The binder covered a largely nonpolar patch on a UPF0033 domain-containing protein from Moorellaceae. The patch ran from a loop bearing methionine, cysteine and proline onto the adjoining helix, where isoleucine and valine lay beside lysines.

Target sequence: MAVYRLDTCGEMCPIPIVRTKVKLKELQPGDLLIVTSDHSCTSRSLAETVQKMGHRVEVREVAHGVWEVVIEKV

Starting minibinder, 91 residues: PSLLDILRRLIRRVRRGRSIDRGIRRLMRRARRFMRQRKFRAAEILMGTIILLMEAKRVQNSSPSKARLGKLMALLALEAAIEMMQEMGIN

Structure prediction before any mutation:
Amino acid sequence: MAVYRLDTCGEMCPIPIVRTKVKLKELQPGDLLIVTSDHSCTSRSLAETVQKMGHRVEVREVAHGVWEVVIEKV
Amino acid sequence: PSLLDILRRLIRRVRRGRSIDRGIRRLMRRARRFMRQRKFRAAEILMGTIILLMEAKRVQNSSPSKARLGKLMALLALEAAIEMMQEMGIN
């Protein structure tokens, strides 16, 4: 298991979603990808997209206006 | 042509390895139109898509080994844009 991080703060939708999908193709099942975003709407859209792909996902607010989308590749 | 037609044509051009410069300019004009209409969410989606397409071109042109990555980035950007526009009811 490896842990990777993507910082997408300040990026327009759909940029965080595309960057996340590209990164996930490089990972192995069981790896974690933590995506940081400063938009709650983007974090929800990303989580929904990743969940539909079949991965496990949790969204957590780690500071005021900053979210982490924690993804476990399945 | 509708916005969805423009995006779908760009997907076909990316798959065929054709230039997307004209398509990017059309997307820029549509984004400016959305801004004038105060449809800021739609404008943001197009602007983000344009940024991704420009980055995909840069990646694709950086080396022969990155051509597949650039194509993938462009396809994912266009597919995401189509999905988001459809969810908003935009043609």

On binder helix 3, Arg41, Glu44 and Met47 met the target loop at Met12 and Cys13, while Ile51 and Leu52 flanked target Ile15. On helix 4, Leu72 and Leu76 lay along the target helix, and Ala80 and Met84 covered target Pro14. All structures and effects on binding were computed, not measured, and may be mistaken. Each binder mutant was compared with the template, the best design at that point.

Arg41→Tyr/Ala77→Lys/Ala80→Ile scored far below the starting template and gave no reliable model of the complex. Both alanines had sat near target Pro14, so larger side chains, one of them charged, may have crowded this nonpolar spot, though no single mutation could be blamed.

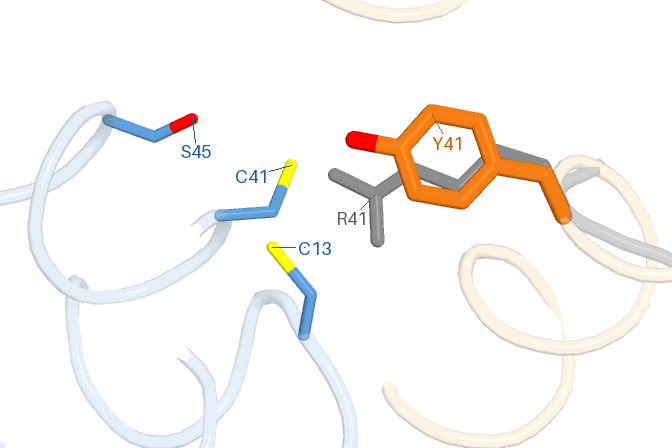
Arg41→Tyr overlaid on the template pose near target Cys13, Cys41 and Ser45, with the old side chain gray, the new one orange and target residues blue. The close-ups each come from a single predicted structure, whose polar contacts are dashed; only those that persist from model to model count as bonds in the text.

Leu72→Ser was predicted to diminish binding. Leucine had rested against target Lys25, and serine formed a hydrogen bond to it instead. A polar bond competing with water may have been a poor substitute for packing along the lysine's hydrocarbon stem.

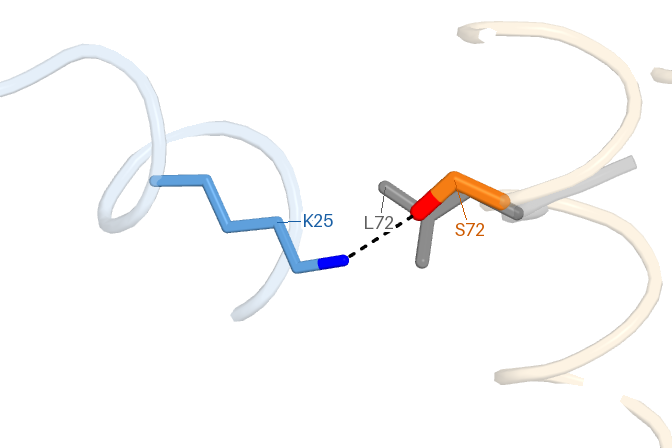
Leu72→Ser beside target Lys25.

Ile51→Asp/Leu72→Phe/Leu76→Trp was predicted to be very harmful, and the binder could not be placed with confidence. Ile51 had touched target Met12 and Ile15, unfavorable neighbors for a carboxylate, but the two bulky rings on helix 4 could also have contributed.

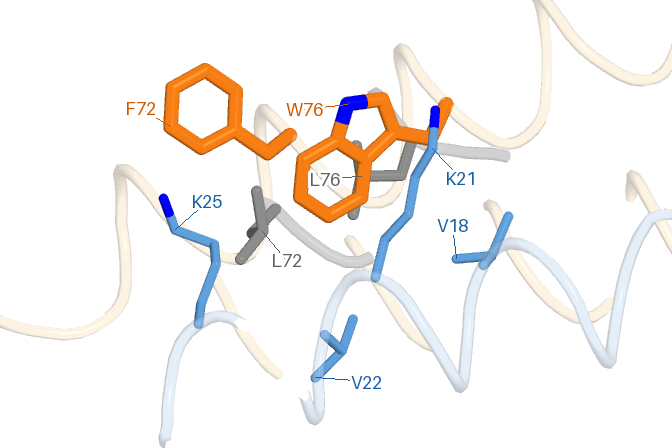
Leu76→Trp and Leu72→Phe with target Val18, Lys21, Val22 and Lys25.

Met54→Glu scored level with the template and was not kept. Neither side chain at this helix 3 position made lasting contact with the target.

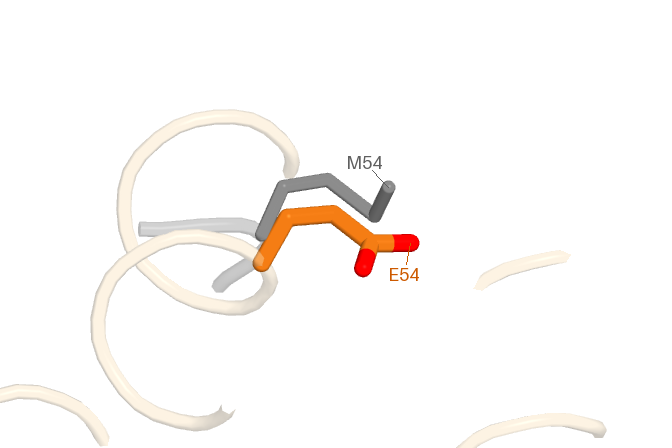
Met54→Glu, with no target residue close enough to draw.

Arg41→Lys/Ile45→Met/Leu76→Phe scored below the template. Phe76 extended the leucine's reach to target Val22 and Lys25, and Met45 only grazed the loop, as isoleucine had. However, target Cys13 lost both its packing with binder position 41 and its backbone hydrogen bond with binder Glu44, which may have outweighed the gain.

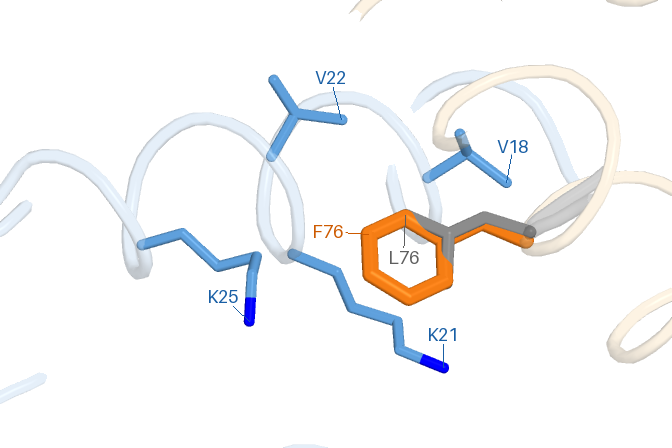
Leu76→Phe with target Val18, Lys21, Val22 and Lys25.

For Leu72→Gln, the predicted effect was harmful. Glutamine still lay against target Lys25, so the contacts did not explain the loss, although the similar result with serine suggested a preference for a nonpolar side chain.

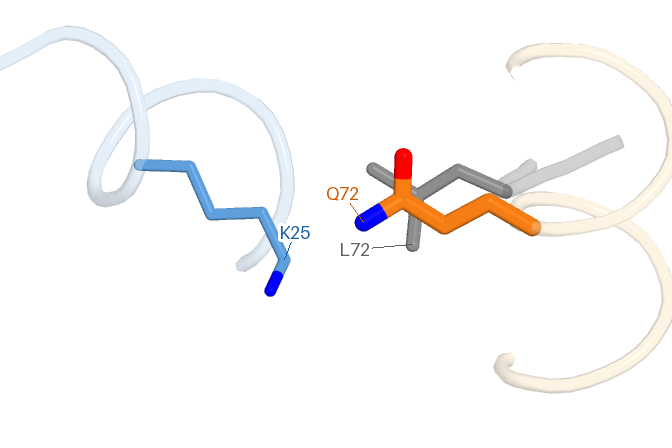
Leu72→Gln beside target Lys25.

Arg41→Ile/Ile45→Val/Leu52→Arg was predicted to diminish binding sharply, and no dependable complex emerged. Leu52 had nestled among target Pro14, Ile15 and Val18, none of which could compensate an arginine's charge. This was a plausible cause, though the accompanying mutations were not tested separately.

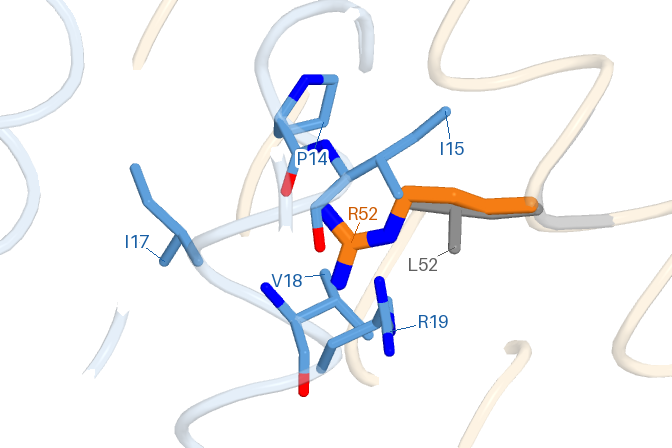
Leu52→Arg overlaid on the template pose near target Pro14, Ile15 and Val18.

The mutant Arg41→Asn/Ile51→Tyr/Leu69→Phe scored far below the template. Asn41 no longer reached target Cys13, and Tyr51 kept target Ile15 but lost Met12. Closer packing of Phe69 against target Val22 apparently did not make up for the poorer coverage of the loop.

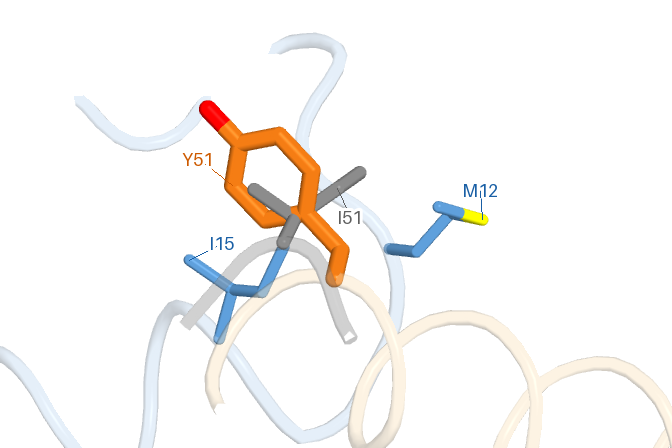
Ile51→Tyr with target Met12 and Ile15.

Leu52→Lys was predicted to be very harmful. The leucine's fit against target Pro14, Ile15 and Val18 gave way to a complex too uncertain to interpret. As a lone mutation, it supported the inference that this hydrophobic site would not accept a long, positively charged side chain.

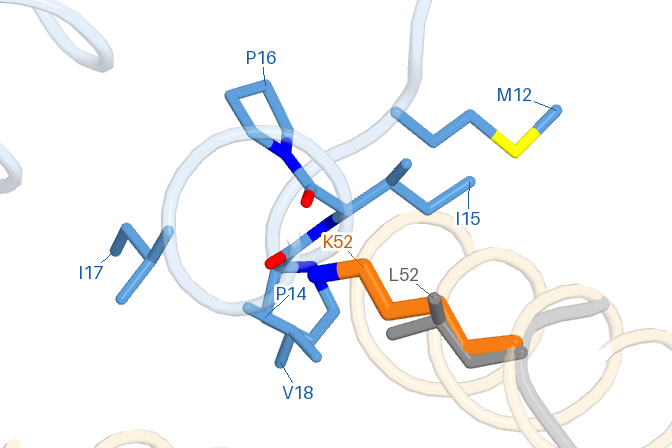
Leu52→Lys overlaid on the template pose near target Pro14, Ile15 and Val18.

With Glu44→Ala, predicted binding diminished greatly. Glutamate had leaned on target Met12 and hydrogen bonded to the backbone of Cys13, whereas alanine only brushed Met12. The site probably needed both the length and the polar tip, since loops often leave backbone groups in want of a partner.

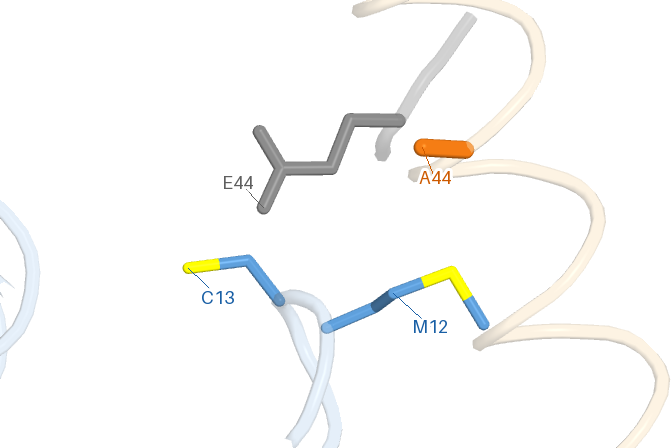
Glu44→Ala with target Met12 and Cys13.

Gly48→Gln/Ala77→Glu/Ala80→Arg scored far below the template and yielded no trustworthy pose. Gly48 had skimmed the target from Met12 to Ile15, and both alanines had faced its Pro14. Three long polar side chains together may have prevented the helices from approaching closely.

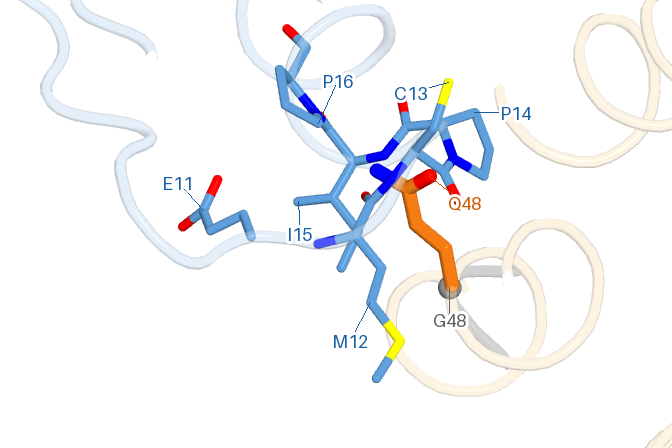
Gly48→Gln overlaid on the template pose near target Glu11 through Pro16.

Arg41→Phe/Ala80→Val/Asn91→Gln was predicted to boost binding and became the template. Phe41 kept target Cys13 and added target Cys41. Val80 reached beyond target Pro14 to Ile17, Val18 and Lys21, while Gln91, in a binder loop, stayed clear of the interface. The added nonpolar packing probably outweighed the loss of contact between binder Leu52 and target Pro14, and between binder Leu76 and target Val18, but credit could not be divided among the mutations.

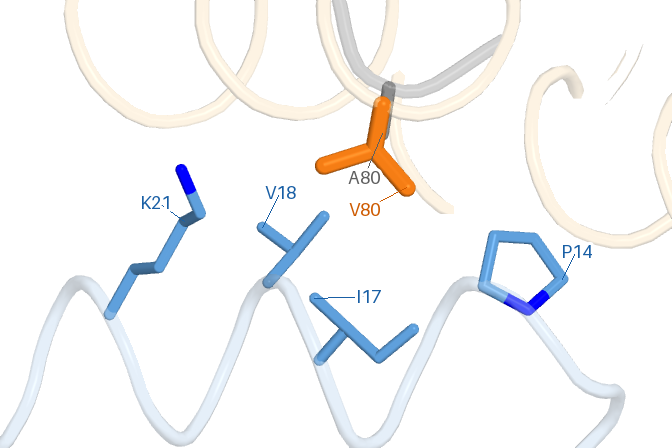
Ala80→Val with target Pro14, Ile17, Val18 and Lys21.

Met47→Arg/Gln86→Lys/Glu87→Lys was predicted to be harmless but offered no gain, so the template stood. Arg47 lay against target Met12 as methionine had, and Lys86 found no partner. Lys87 formed a salt bridge with target Glu48 but approached target Lys52, so attraction and repulsion may have canceled.

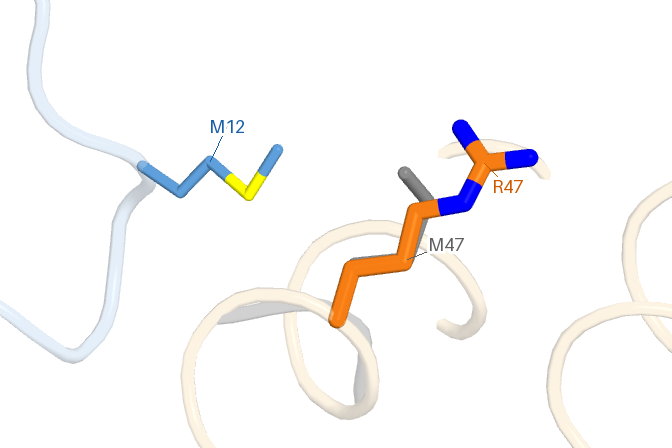
Met47→Arg beside target Met12.

Met54→Glu, tried again on the current template, scored above it and was carried forward. The residue itself still did not engage the target. Elsewhere, binder Glu44 and Ile45 gained packing against target Cys13, and binder Met73 against target Val18, while binder Ile51, Leu72 and Val80 lost packing against target Met12, Lys25 and Val18, respectively. The benefit therefore seemed indirect and dependent on the surrounding sequence.

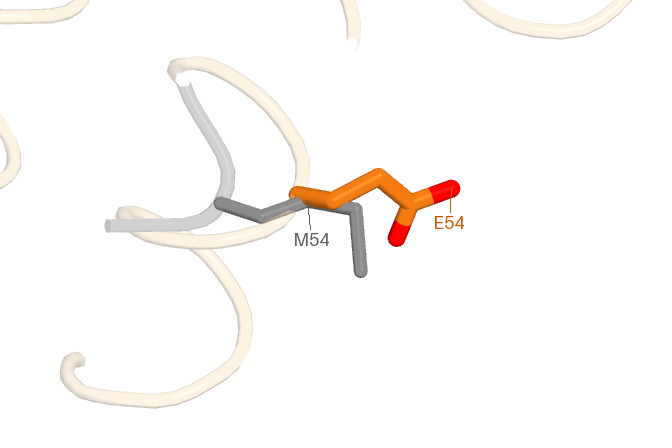
Met54→Glu, with no target residue near enough to appear.

Glu87→Asp left predicted binding about unchanged and was not adopted. In this template, glutamate formed a salt bridge with target Lys52 but lay near target Glu48. The shorter aspartate hardly reached Lys52, apparently giving up an attraction and a repulsion together.

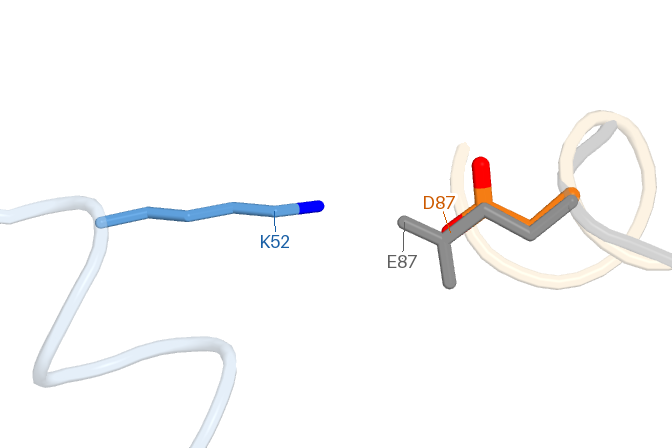
Glu87→Asp beside target Lys52.

Leu69→Ser was predicted to be harmful. The leucine's glancing contact with target Val22 disappeared, as did the packing of binder Ile45 against target Cys13. Leu69 may have helped to position the helices, since its own contact seemed too light to explain the result.

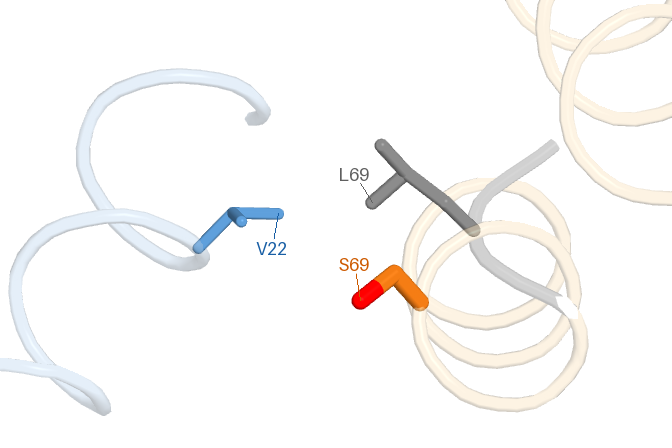
Leu69→Ser near target Val22.

Leu72→Val scored on a par with the template, which was retained. Leucine by now only brushed target Val22, and valine similarly grazed target Lys25. A smaller nonpolar residue seemed sufficient at this edge of the interface.

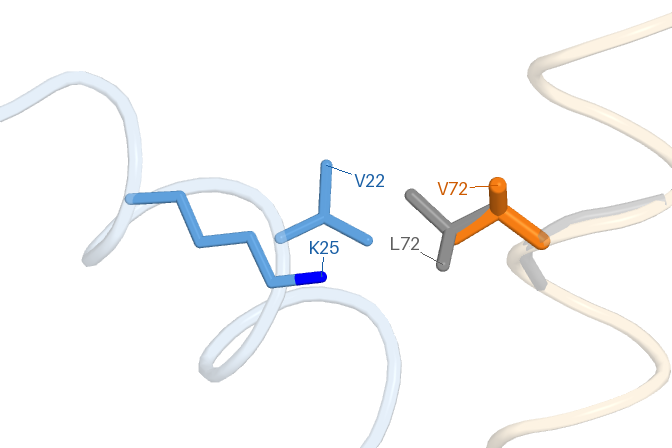
Leu72→Val with target Val22 and Lys25.

Val80→Trp was predicted to diminish binding. Tryptophan kept target Pro14 and Ile17, lost Lys21, and added Cys13, Ser45 and a hydrogen bond to Thr49. Although binder Ile51 regained target Met12, binder Ile45 and Met84 both lost their packing against target Cys13, suggesting that the large ring displaced its neighbors.

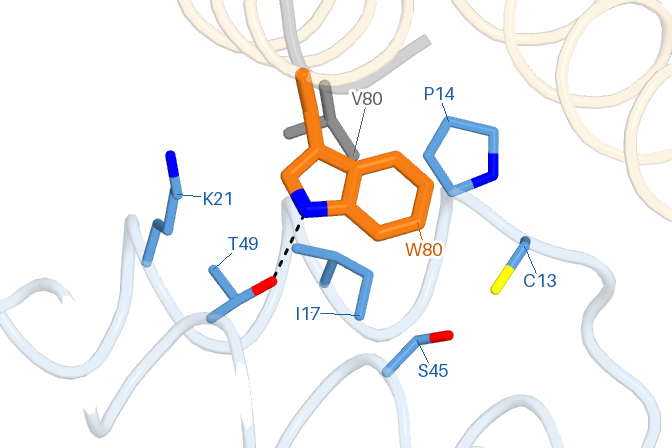
Val80→Trp with target Cys13, Pro14, Ile17, Lys21, Ser45 and Thr49.

Glu54→Met/Glu55→Asn/Val80→Thr scored about the same as the template and was not kept. Positions 54 and 55 remained out of steady contact. Threonine, similar in shape to valine, preserved the packing with target Pro14 and Ile17 and hydrogen bonded to Lys21, while binder Met84 gained target Ile17. These gains may have offset any cost of restoring Met54.

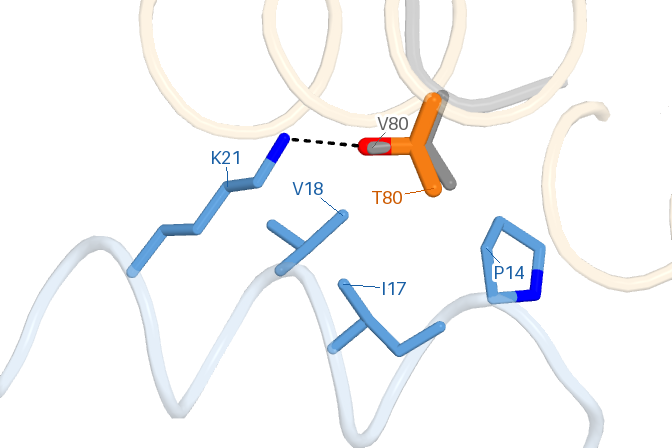
Val80→Thr with target Pro14, Ile17, Val18 and Lys21.

The best design overall carried Arg41→Phe/Met54→Glu/Ala80→Val/Asn91→Gln. It scored far above the starting design, and its interface was predicted with confidence.

Final sequence: PSLLDILRRLIRRVRRGRSIDRGIRRLMRRARRFMRQRKFFAAEILMGTIILLEEAKRVQNSSPSKARLGKLMALLALEVAIEMMQEMGIQ

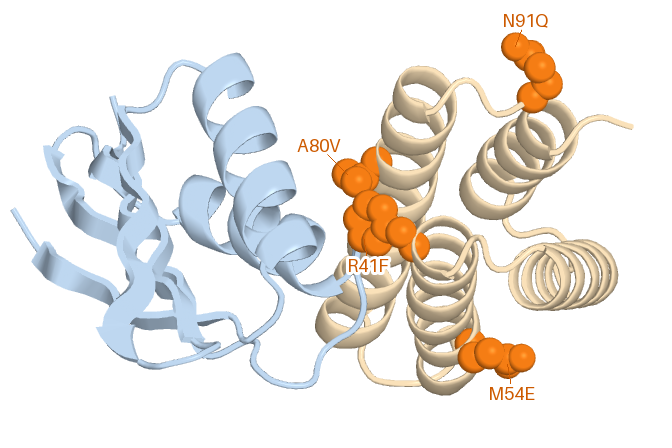
The final complex, with the target pale blue, the binder pale orange and side chains that differ from the start as orange spheres.

Taken together, the predictions favored a binder that closely covered the target loop from Met12 to Pro14 and the nonpolar helix face beside it. The clearest preferences on the binder were for Glu44, whose carboxylate reached the backbone of target Cys13, and for a hydrophobic Leu52 against target Ile15 and Val18. Binder Ile45, Met47, Ile51, Met73, Leu76 and Met84 supplied the surrounding packing. Phenylalanine at 41 and valine at 80 were favored in combination, and a compact branched side chain seemed to suit position 80. Binder positions 69 and 72 fared best when nonpolar, and Glu54 helped only in the later template, without touching the target.

The predictions disfavored lysine at 52, shortening Glu44 to alanine, tryptophan at 80, and combinations that put charge into the nonpolar patch or long side chains in place of binder Gly48 and Ala77. Changes at binder position 87, between opposite charges on the target, brought no predicted gain, and extra contacts elsewhere did not pay when existing ones with target Cys13 were lost.